# Side-chain changes in a minibinder against a Sphingomonadales exonuclease domain-containing protein

The starting design was an 84-residue helical minibinder, modelled with its fourth helix lying against an exonuclease domain-containing protein from Sphingomonadales.

Target sequence: MKDILTQTDRRVAILDIEASALGAGSYPIEVGVALVQGGPKPIETGARIIRPTPSWRKSGTWSPASEAVHGLSVETLNQHGHDPGEVYSWLNALLGQHVIVATDAPRYDQDWLDRLIDAAGQEQQFTIYHFEVLTHGFSADQHSHLAYLLRRSPIPHRAAPDALRLATKLMEAQLGYPPRTAPMEPTTSD

Starting binder sequence: SENEEYAQEIVETLKMVRDYLKEEAGDEEGVEEAEEFIEALEEGDLDGLDELAEFVEEFRDEHPTKKNRKIVNVIKYYIKKIQQ

Folding the sequences together gives this model.
């Protein structure tokens, strides 16, 4: 049985990206990570909201319906969002070595990640996978338990809580009991 | 009008539901139902919004991907705007 979620030589991260809209012209506005570290360590979460570039504001799409879901205004992003380069450097520091990075929407998250990387002027240093790579070795009972847990859990539609939701339910389905969780320690003043 | 704009937003988003049902789920009954709601909205018929809400909630429950849940939330947002 492959047990990727408990391996000691690799870590797992769940990535979530929130965007300005659903379709064409959308751009990333928040990234969130839930990092599964193995052993007794809690699942750690962190997030960064993103200051839209001038190009994104000029040519991109801002959806009021999406805003009602995620709760982030353009004004908040402009005033308090991190520079795209800073956000991408943060992601690379977390995800760039010895981490399996997974999401439940890899095509959409990859498209938004591509826009972030283009704005940062850097190159992608990790691959994102569908979270099903993490459940390949699950028994039928573990698959059923995961489906039950996900069906019952609310979706907050913010990047760190959404990433944490998937990570905790994956780990609970694997372990048979809920994992501990904690926010990441900041690396600088936030 | 504002309701015409909201209805058009619903139509555009409901096309994403229809396309998923056709291309990913192979659910021809669901495709026909989505198309009936789209046609009603395009003709300005707003009487079926409660039924539309039930339809998209069932879609979300049967196909609970992150994107599909966002699609449903957008549709419900505009339904509420019309019904206020």
């Amino acid at each position: 049985m492959k047990d990727i979620l408990t391996q000691t030589d690799r870590r797992v991260a769940i990535l979530d990206i929130e965007a300005s809209a659903l379709g064409a012209g959308s751009y990333p506005i928040e990234v969130g990570v839930a990092l599964v570290q193995g052993g007794p360590k809690p699942i750690e979460t962190g997030a960064r909201i993103i200051r839209p570039t001038p190009s994104w504001r000029k040519s991109g799409t801002w959806s009021p319906a999406s805003e009602a879901v995620h709760g982030l205004s353009v004004e908040t992003l402009n005033q308090h969002g991190h520079d795209p380069g800073e956000v991408y450097s943060w992601l690379n520091a977390l995800l760039g070595q010895h981490v399996i990075v997974a999401t439940d929407a890899p095509r959409y998250d990859q498209d938004w990640l591509d826009r972030l990387i283009d704005a940062a002027g850097q190159e992608q240093q990790f691959t994102i996978y569908h979270f099903e790579v993490l459940t390949h070795g699950f028994s039928a009972d573990q698959h059923s338990h995961l489906a039950y847990l996900l069906r019952r859990s609310p979706i907050p539609h913010r990047a760190a809580p959404d990433a944490l939701r998937l990570a905790t339910k994956l780990m609970e389905a694997q372990l048979g009991y809920p994992p501990r969780t904690a926010p990441m320690e900041p690396t600088t003043s936030d | 009008s504002e309701n015409e704009e909201y209805a058009q937003e619903i139509v555009e988003t409901l096309k994403m539901v229809r396309d998923y049902l056709k291309e990913e789920a192979g659910d021809e009954e669901g495709v026909e139902e989505a198309e009936e709601f789209i046609e009603a909205l395009e003709e300005g018929d707003l009487d079926g919004l409660d039924e539309l809400a039930e339809f998209v909630e069932e879609f979300r429950d049967e196909h609970p991907t992150k994107k599909n849940r966002k699609i449903v939330n957008v549709i419900k947002y505009y339904i509420k705007k019309i019904q206020q």

Along helix 4, binder Lys66 and Lys70 formed salt bridges with target Asp16 and Glu18, respectively, and binder Lys67 leaned on target Tyr108. Binder Arg69 touched target Ile155, near the like charge of target Arg165. Binder Val74, Tyr77 and Tyr78 gathered around target Ala65, while binder Met16 reached from helix 1 to target Leu22. All structures and binding outcomes here were computed, not measured.

## 1. Binder positions 61, 71 and 78

The mutant with phenylalanine in place of Asp61, valine in place of Ile71 and phenylalanine in place of Tyr78 was predicted to bind less avidly than the starting design. Originally, Tyr78 rested on target Ala65, while Asp61 and Ile71 grazed target Arg151 and Leu22. The mutant could not be placed reliably, so its contacts offered no explanation.

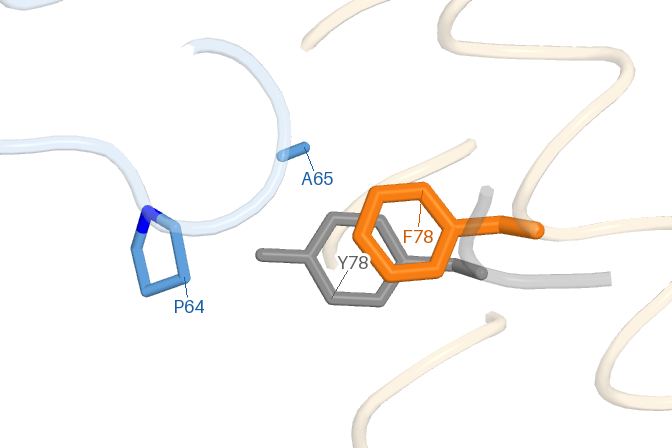
Phenylalanine in place of binder Tyr78 beside target Pro64 and Ala65, with the old side chain gray, the new one orange and target residues blue. Only one of the repeated predictions is pictured each time, with dashes for its possible hydrogen bonds; some don't hold up in repeat predictions, and the text doesn't count them.

## 2. Binder positions 63, 73 and 78

For tyrosine in place of His63, leucine in place of Asn73 and isoleucine in place of Tyr78, the computed call was far better. Leu73 settled against target Val69 and His157, which asparagine had only skimmed, and Ile78 kept the contact with target Ala65. Loop position 63 remained uninvolved, and binder Glu9 gained a hydrogen bond to target Ser63. Aliphatic side chains probably suited this largely nonpolar patch. This mutant became the incumbent, the design on which further changes were made.

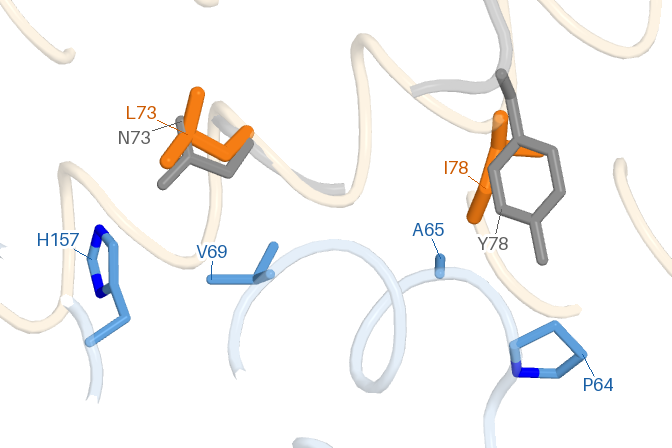
Leucine in place of binder Asn73 and isoleucine in place of Tyr78, with target Pro64, Ala65, Val69 and His157.

## 3. Binder position 78

For predicted binding, tyrosine in place of Ile78 was strongly detrimental. Both residues touched target Ala65, but the reversion cost binder Glu9 its hydrogen bond to target Ser63. This isolated isoleucine as important to the preceding gain, perhaps because it fitted the small alanine better than a bulky ring did.

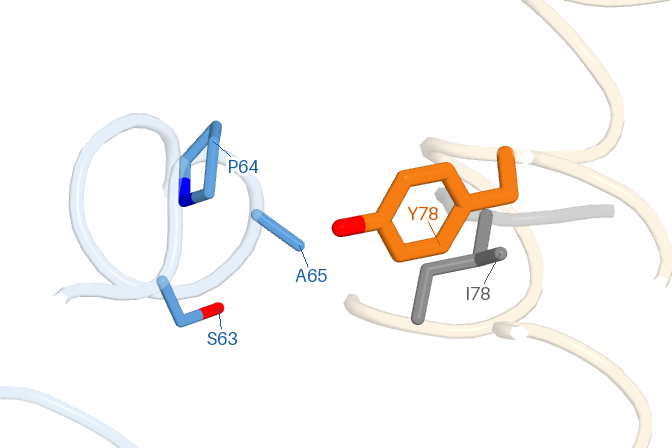
Tyrosine in place of binder Ile78, with target Ser63, Pro64 and Ala65.

## 4. Binder positions 9, 23 and 78

The mutant with leucine in place of Glu9, tyrosine in place of Glu23 and methionine in place of Ile78 was expected to bind far less avidly than the incumbent. Helix 1 lost its hydrogen bond to target Ser63 and its salt bridge to target Arg107, and Met78 scarcely reached target Ala65. Any of these losses could have contributed.

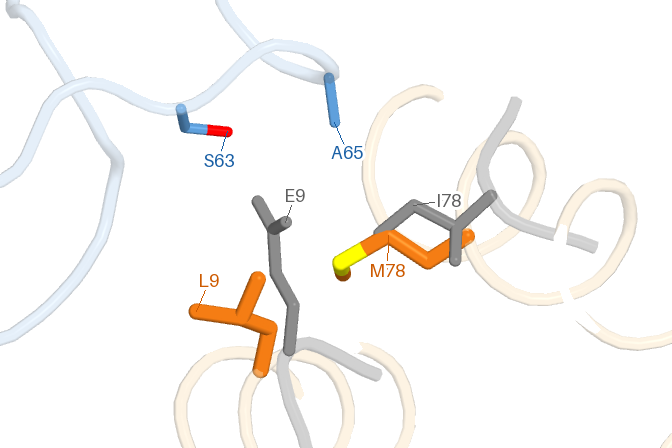
Methionine in place of binder Ile78 and leucine in place of Glu9, with target Ser63 and Ala65.

## 5. Binder position 66

Proline in place of Lys66 drew a prediction of better binding. Lysine had formed salt bridges with target Asp16, Glu18 and Asp162, whereas proline nestled against target Asp162 and Leu166. Some helix 4 contacts lapsed, but binder Thr13 met target Leu22, and binder Asp19 bonded to target Arg107 and Tyr108. Proline is well tolerated at the start of a helix and may have adjusted how the binder sat. The change was carried forward.

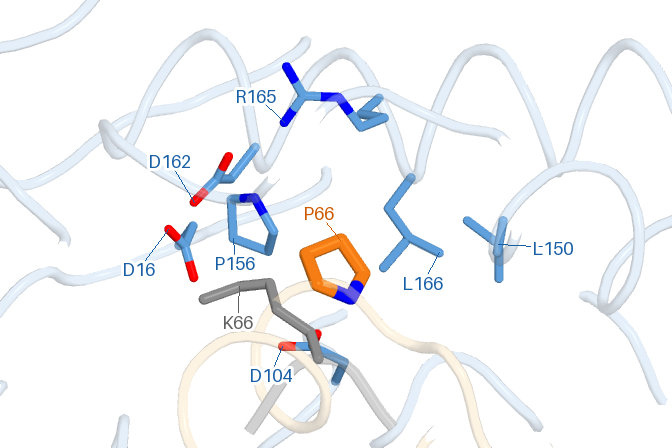
Proline in place of binder Lys66, with target residues including Asp16, Asp162 and Leu166.

## 6. Binder positions 16, 23 and 70

In modelled binding, leucine in place of Met16, aspartate in place of Glu23 and leucine in place of Lys70 were together highly detrimental. Position 16 kept target Leu22 but lost target Tyr108. The shorter Asp23 no longer paired with target Arg107, and Leu70 could not replace lysine's salt bridge to target Glu18. Lost charge pairing was a plausible but unisolated cause.

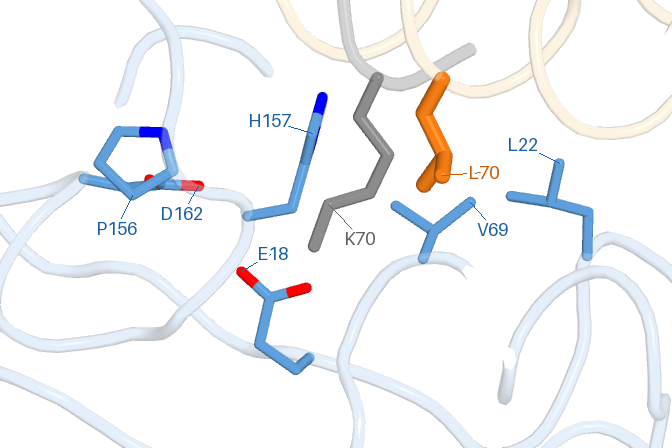
Leucine in place of binder Lys70, with target residues including Glu18, Leu22 and Val69.

## 7. Binder positions 16, 69 and 71

The mutant with tryptophan in place of Met16, glutamine in place of Arg69 and tryptophan in place of Ile71 was predicted to bind less avidly than the incumbent. Trp16 extended to target Ala105 and Trp112, and Trp71 covered target Leu22 and Ser66. However, Gln69 lacked arginine's hydrogen bonds to target Ser153 and Pro154, and binder Val74 left target Leu22. The added aromatic surface apparently did not compensate.

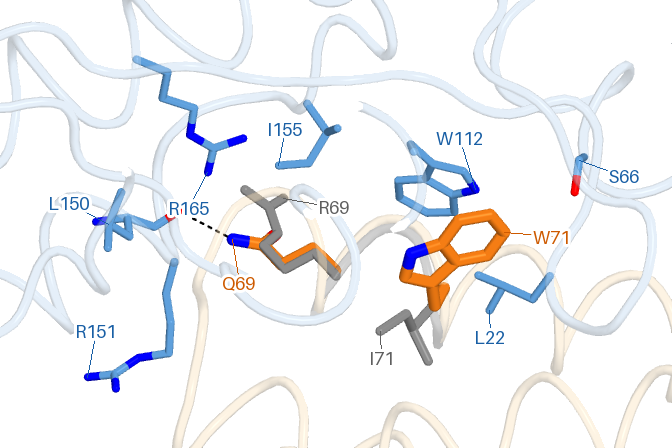
Glutamine in place of binder Arg69 and tryptophan in place of Ile71, with target residues including Leu22, Ser66, Leu150 and Ile155.

## 8. Binder position 70

For leucine in place of Lys70 alone, the computed call was far worse. Leucine lay against target Leu22, Val69 and His157 but forfeited the salt bridge to target Glu18, and binder Thr13 and Asp19 lost their recently gained contacts. In this sequence context, nonpolar contact seemed a poor exchange, and it could have accounted for mutant 6.

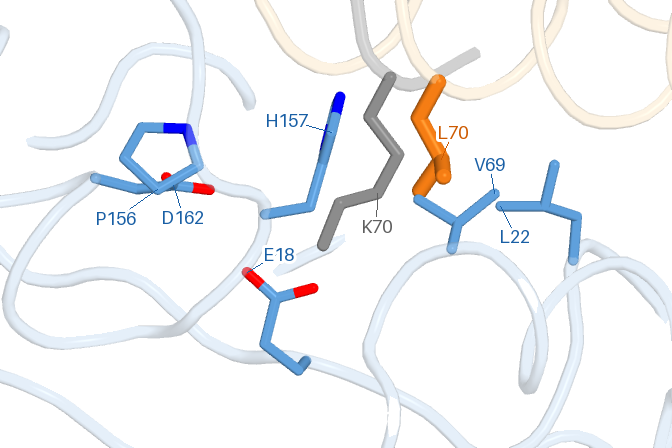
Leucine in place of binder Lys70, with target residues including Glu18, Leu22, Val69 and His157.

## 9. Binder positions 16, 69 and 70

As far as predicted binding went, leucine in place of Met16, aspartate in place of Arg69 and alanine in place of Lys70 were jointly beneficial. Leu16 retained target Leu22 and Tyr108. Asp69 traded hydrogen bonds with target Leu150, Ser153 and Pro154 for one with target His157, while Ala70 gave up target Glu18 and made only glancing contact.

The binder shifted, bringing its Pro66 against target Asp104 and Ile155 and its Lys67 against target Tyr108. A small residue at 70 and an acid near a basic region may have permitted this seating, although no change was isolated. All three entered the incumbent.

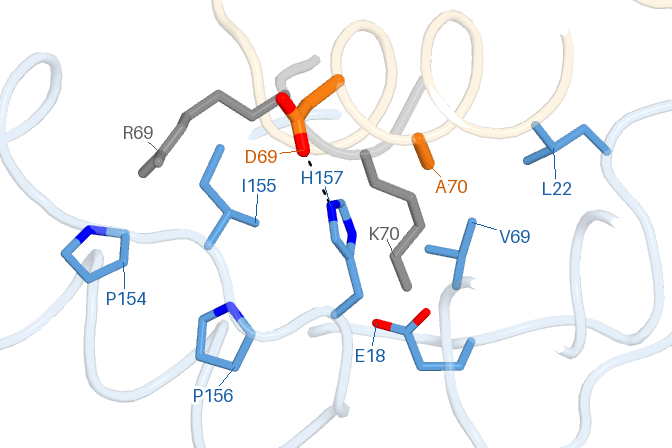
Aspartate in place of binder Arg69 and alanine in place of Lys70, with target residues including Glu18, Ile155 and His157.

## 10. Binder positions 12, 67 and 74

The mutant with lysine in place of Glu12, leucine in place of Lys67 and tyrosine in place of Val74 was expected to bind much less avidly than the incumbent. Position 12 was peripheral before and after. Leu67 lacked lysine's salt bridges to target Asp16 and Asp109, Tyr74 lost target Leu22, and binder Leu73 parted from target Val69. The larger ring at 74 may have unsettled the helix, but the effects could not be separated.

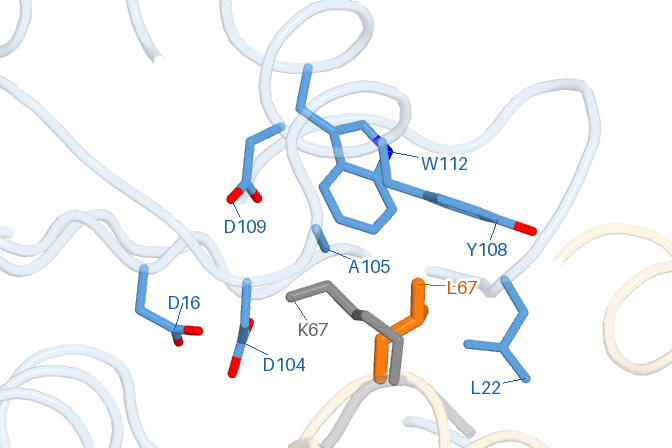
Leucine in place of binder Lys67, with target residues including Asp16, Ala105, Tyr108 and Asp109.

## 11. Binder position 73

Phenylalanine in place of Leu73 drew a prediction of worse binding. The ring kept target Val69 and added target Ala68, so lost contacts did not explain the decline. Leucine's shape may simply have fitted better.

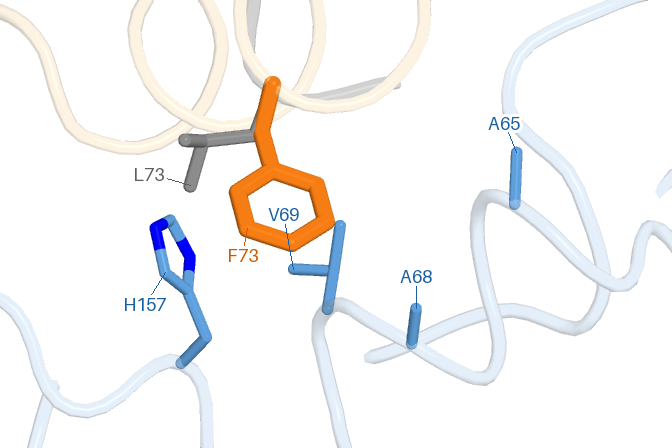
Phenylalanine in place of binder Leu73, with target Ala65, Ala68, Val69 and His157.

## 12. Binder position 67

For modelled binding, phenylalanine in place of Lys67 was roughly neutral. It gave up the salt bridges to target Asp16 and Asp109 and contact with target Trp112, but stayed against target Ala105 and Tyr108 and gained a backbone hydrogen bond to target Asp104. The charge therefore appeared dispensable, perhaps because burying it offset its benefit. The incumbent kept lysine.

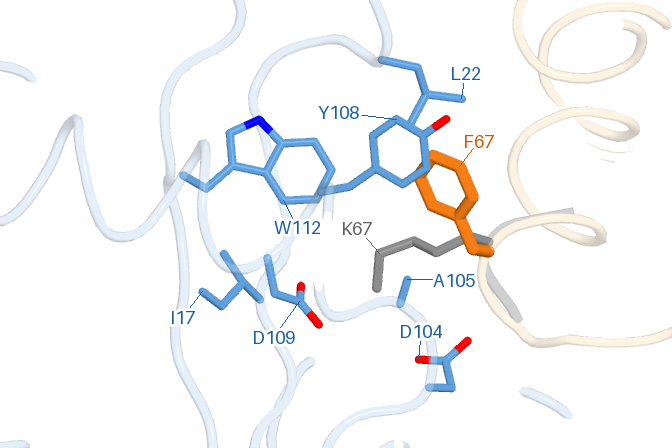
Phenylalanine in place of binder Lys67, with target residues including Asp104, Ala105 and Tyr108.

## 13. Binder positions 9, 16 and 73

The mutant with serine in place of Glu9, isoleucine in place of Leu16 and methionine in place of Leu73 was predicted to bind far less avidly than the incumbent. The short serine lost the hydrogen bond to target Ser63. Ile16 still met target Leu22 and Tyr108, and Met73 still met target Val69. This pointed toward position 9, without excluding subtler differences in fit.

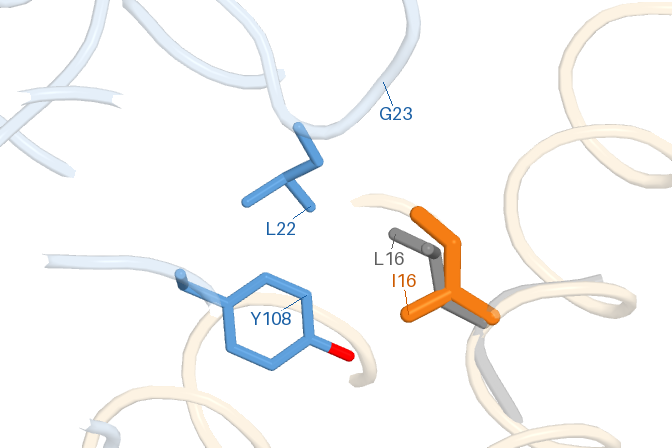
Isoleucine in place of binder Leu16, with target Leu22, Gly23 and Tyr108.

## 14. Binder positions 64, 67 and 77

For glutamate in place of binder Pro64, tryptophan in place of Lys67 and methionine in place of Tyr77, the computed call was far worse. Glu64, in a loop, pressed against target Arg151, which lost its backbone hydrogen bond with binder Asp61. Trp67 exchanged salt bridges for contact with target Leu22, and Met77 reached target Val69 instead of target Pro64. Disturbance at either end of helix 4 might have been responsible.

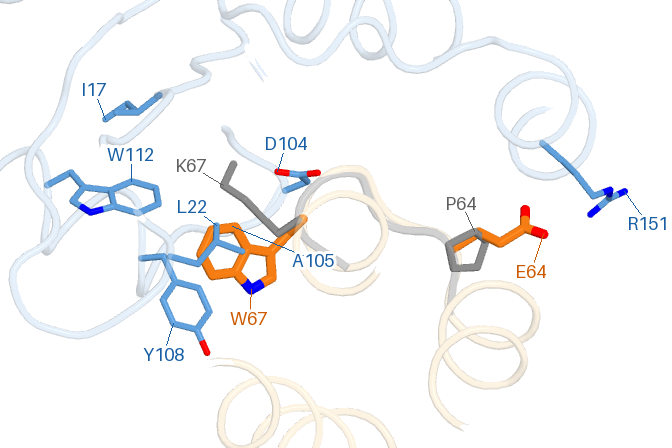
Tryptophan in place of binder Lys67 and glutamate in place of binder Pro64, with target residues including Tyr108, Trp112 and Arg151.

## 15. Binder positions 66, 71 and 77

In predicted binding, leucine in place of Pro66, phenylalanine in place of Ile71 and leucine in place of Tyr77 were collectively detrimental. Leu66 added target Asp162 and Phe71 added target Tyr108, but Leu77 held only target Ala65, losing target Pro64 and Ala68. Removing the ring at 77 or proline's rigidity may have outweighed the gains.

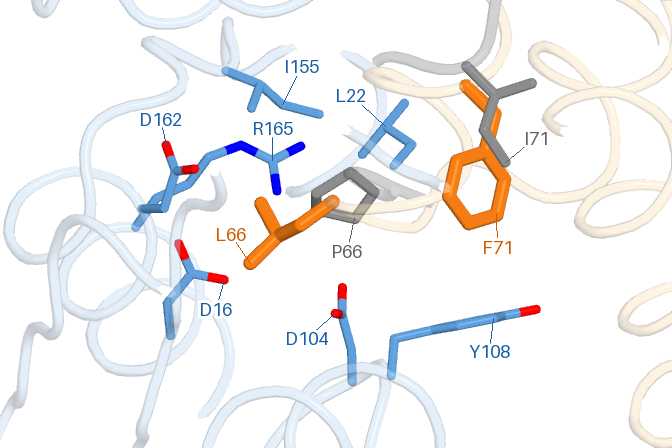
Leucine in place of binder Pro66 and phenylalanine in place of Ile71, with target residues including Leu22, Asp104, Tyr108 and Asp162.

## 16. Binder positions 16, 70 and 77

The mutant with glutamate in place of Leu16, leucine in place of Ala70 and tryptophan in place of Tyr77 was expected to bind about as well as the incumbent. Glu16 left target Leu22 but hydrogen-bonded to target Tyr108, Leu70 engaged target Leu22 and Val69, and Trp77 preserved tyrosine's contacts. Leucine at 70, costly earlier, was perhaps tolerated in the shifted arrangement or offset by the other changes. The incumbent was retained.

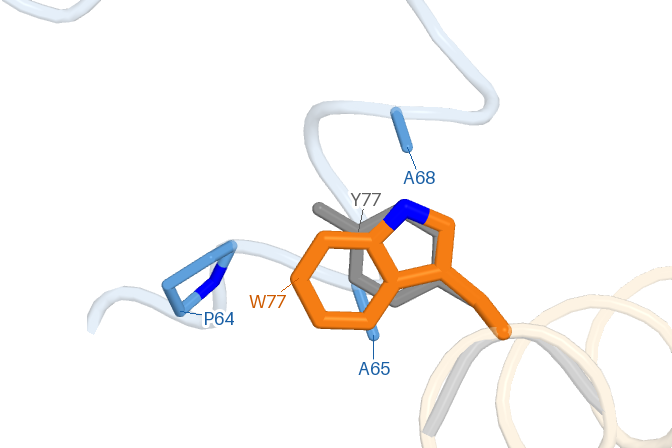
Tryptophan in place of binder Tyr77, with target Pro64, Ala65 and Ala68.

## The final design and the target's preferences

The best design was mutant 9, predicted to bind far better than the start. It carried Leu16, Tyr63, Pro66, Asp69, Ala70, Leu73 and Ile78.

Final binder sequence: SENEEYAQEIVETLKLVRDYLKEEAGDEEGVEEAEEFIEALEEGDLDGLDELAEFVEEFRDEYPTPKNDAIVLVIKYIIKKIQQ

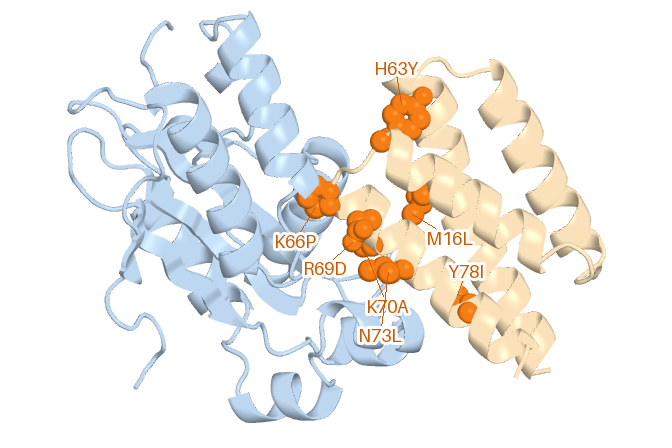
The final complex, with the target pale blue, the binder pale orange and side chains that differ from the start as orange spheres.

The predictions favored a largely nonpolar face on helix 4, with binder Ile71 and Val74 on target Leu22, binder Leu73 on target Val69 and binder Ile78 on target Ala65. An aromatic residue at binder position 77 spanned target Pro64, Ala65 and Ala68. Near the start of that helix, they favored proline at 66, accepted lysine or phenylalanine at 67, and preferred Asp69 with Ala70 when these came together with Leu16. On helix 1, binder Glu9 and Glu23 supplied polar links to target Ser63 and Arg107. Every mutant replacing either fared far worse, though always alongside other changes.

The clearest changes to avoid were tyrosine at 78, phenylalanine at 73 and leucine alone in place of Lys70. Larger side chains often added contacts without improving predicted binding, which suggested that fit along helix 4 mattered more than bulk.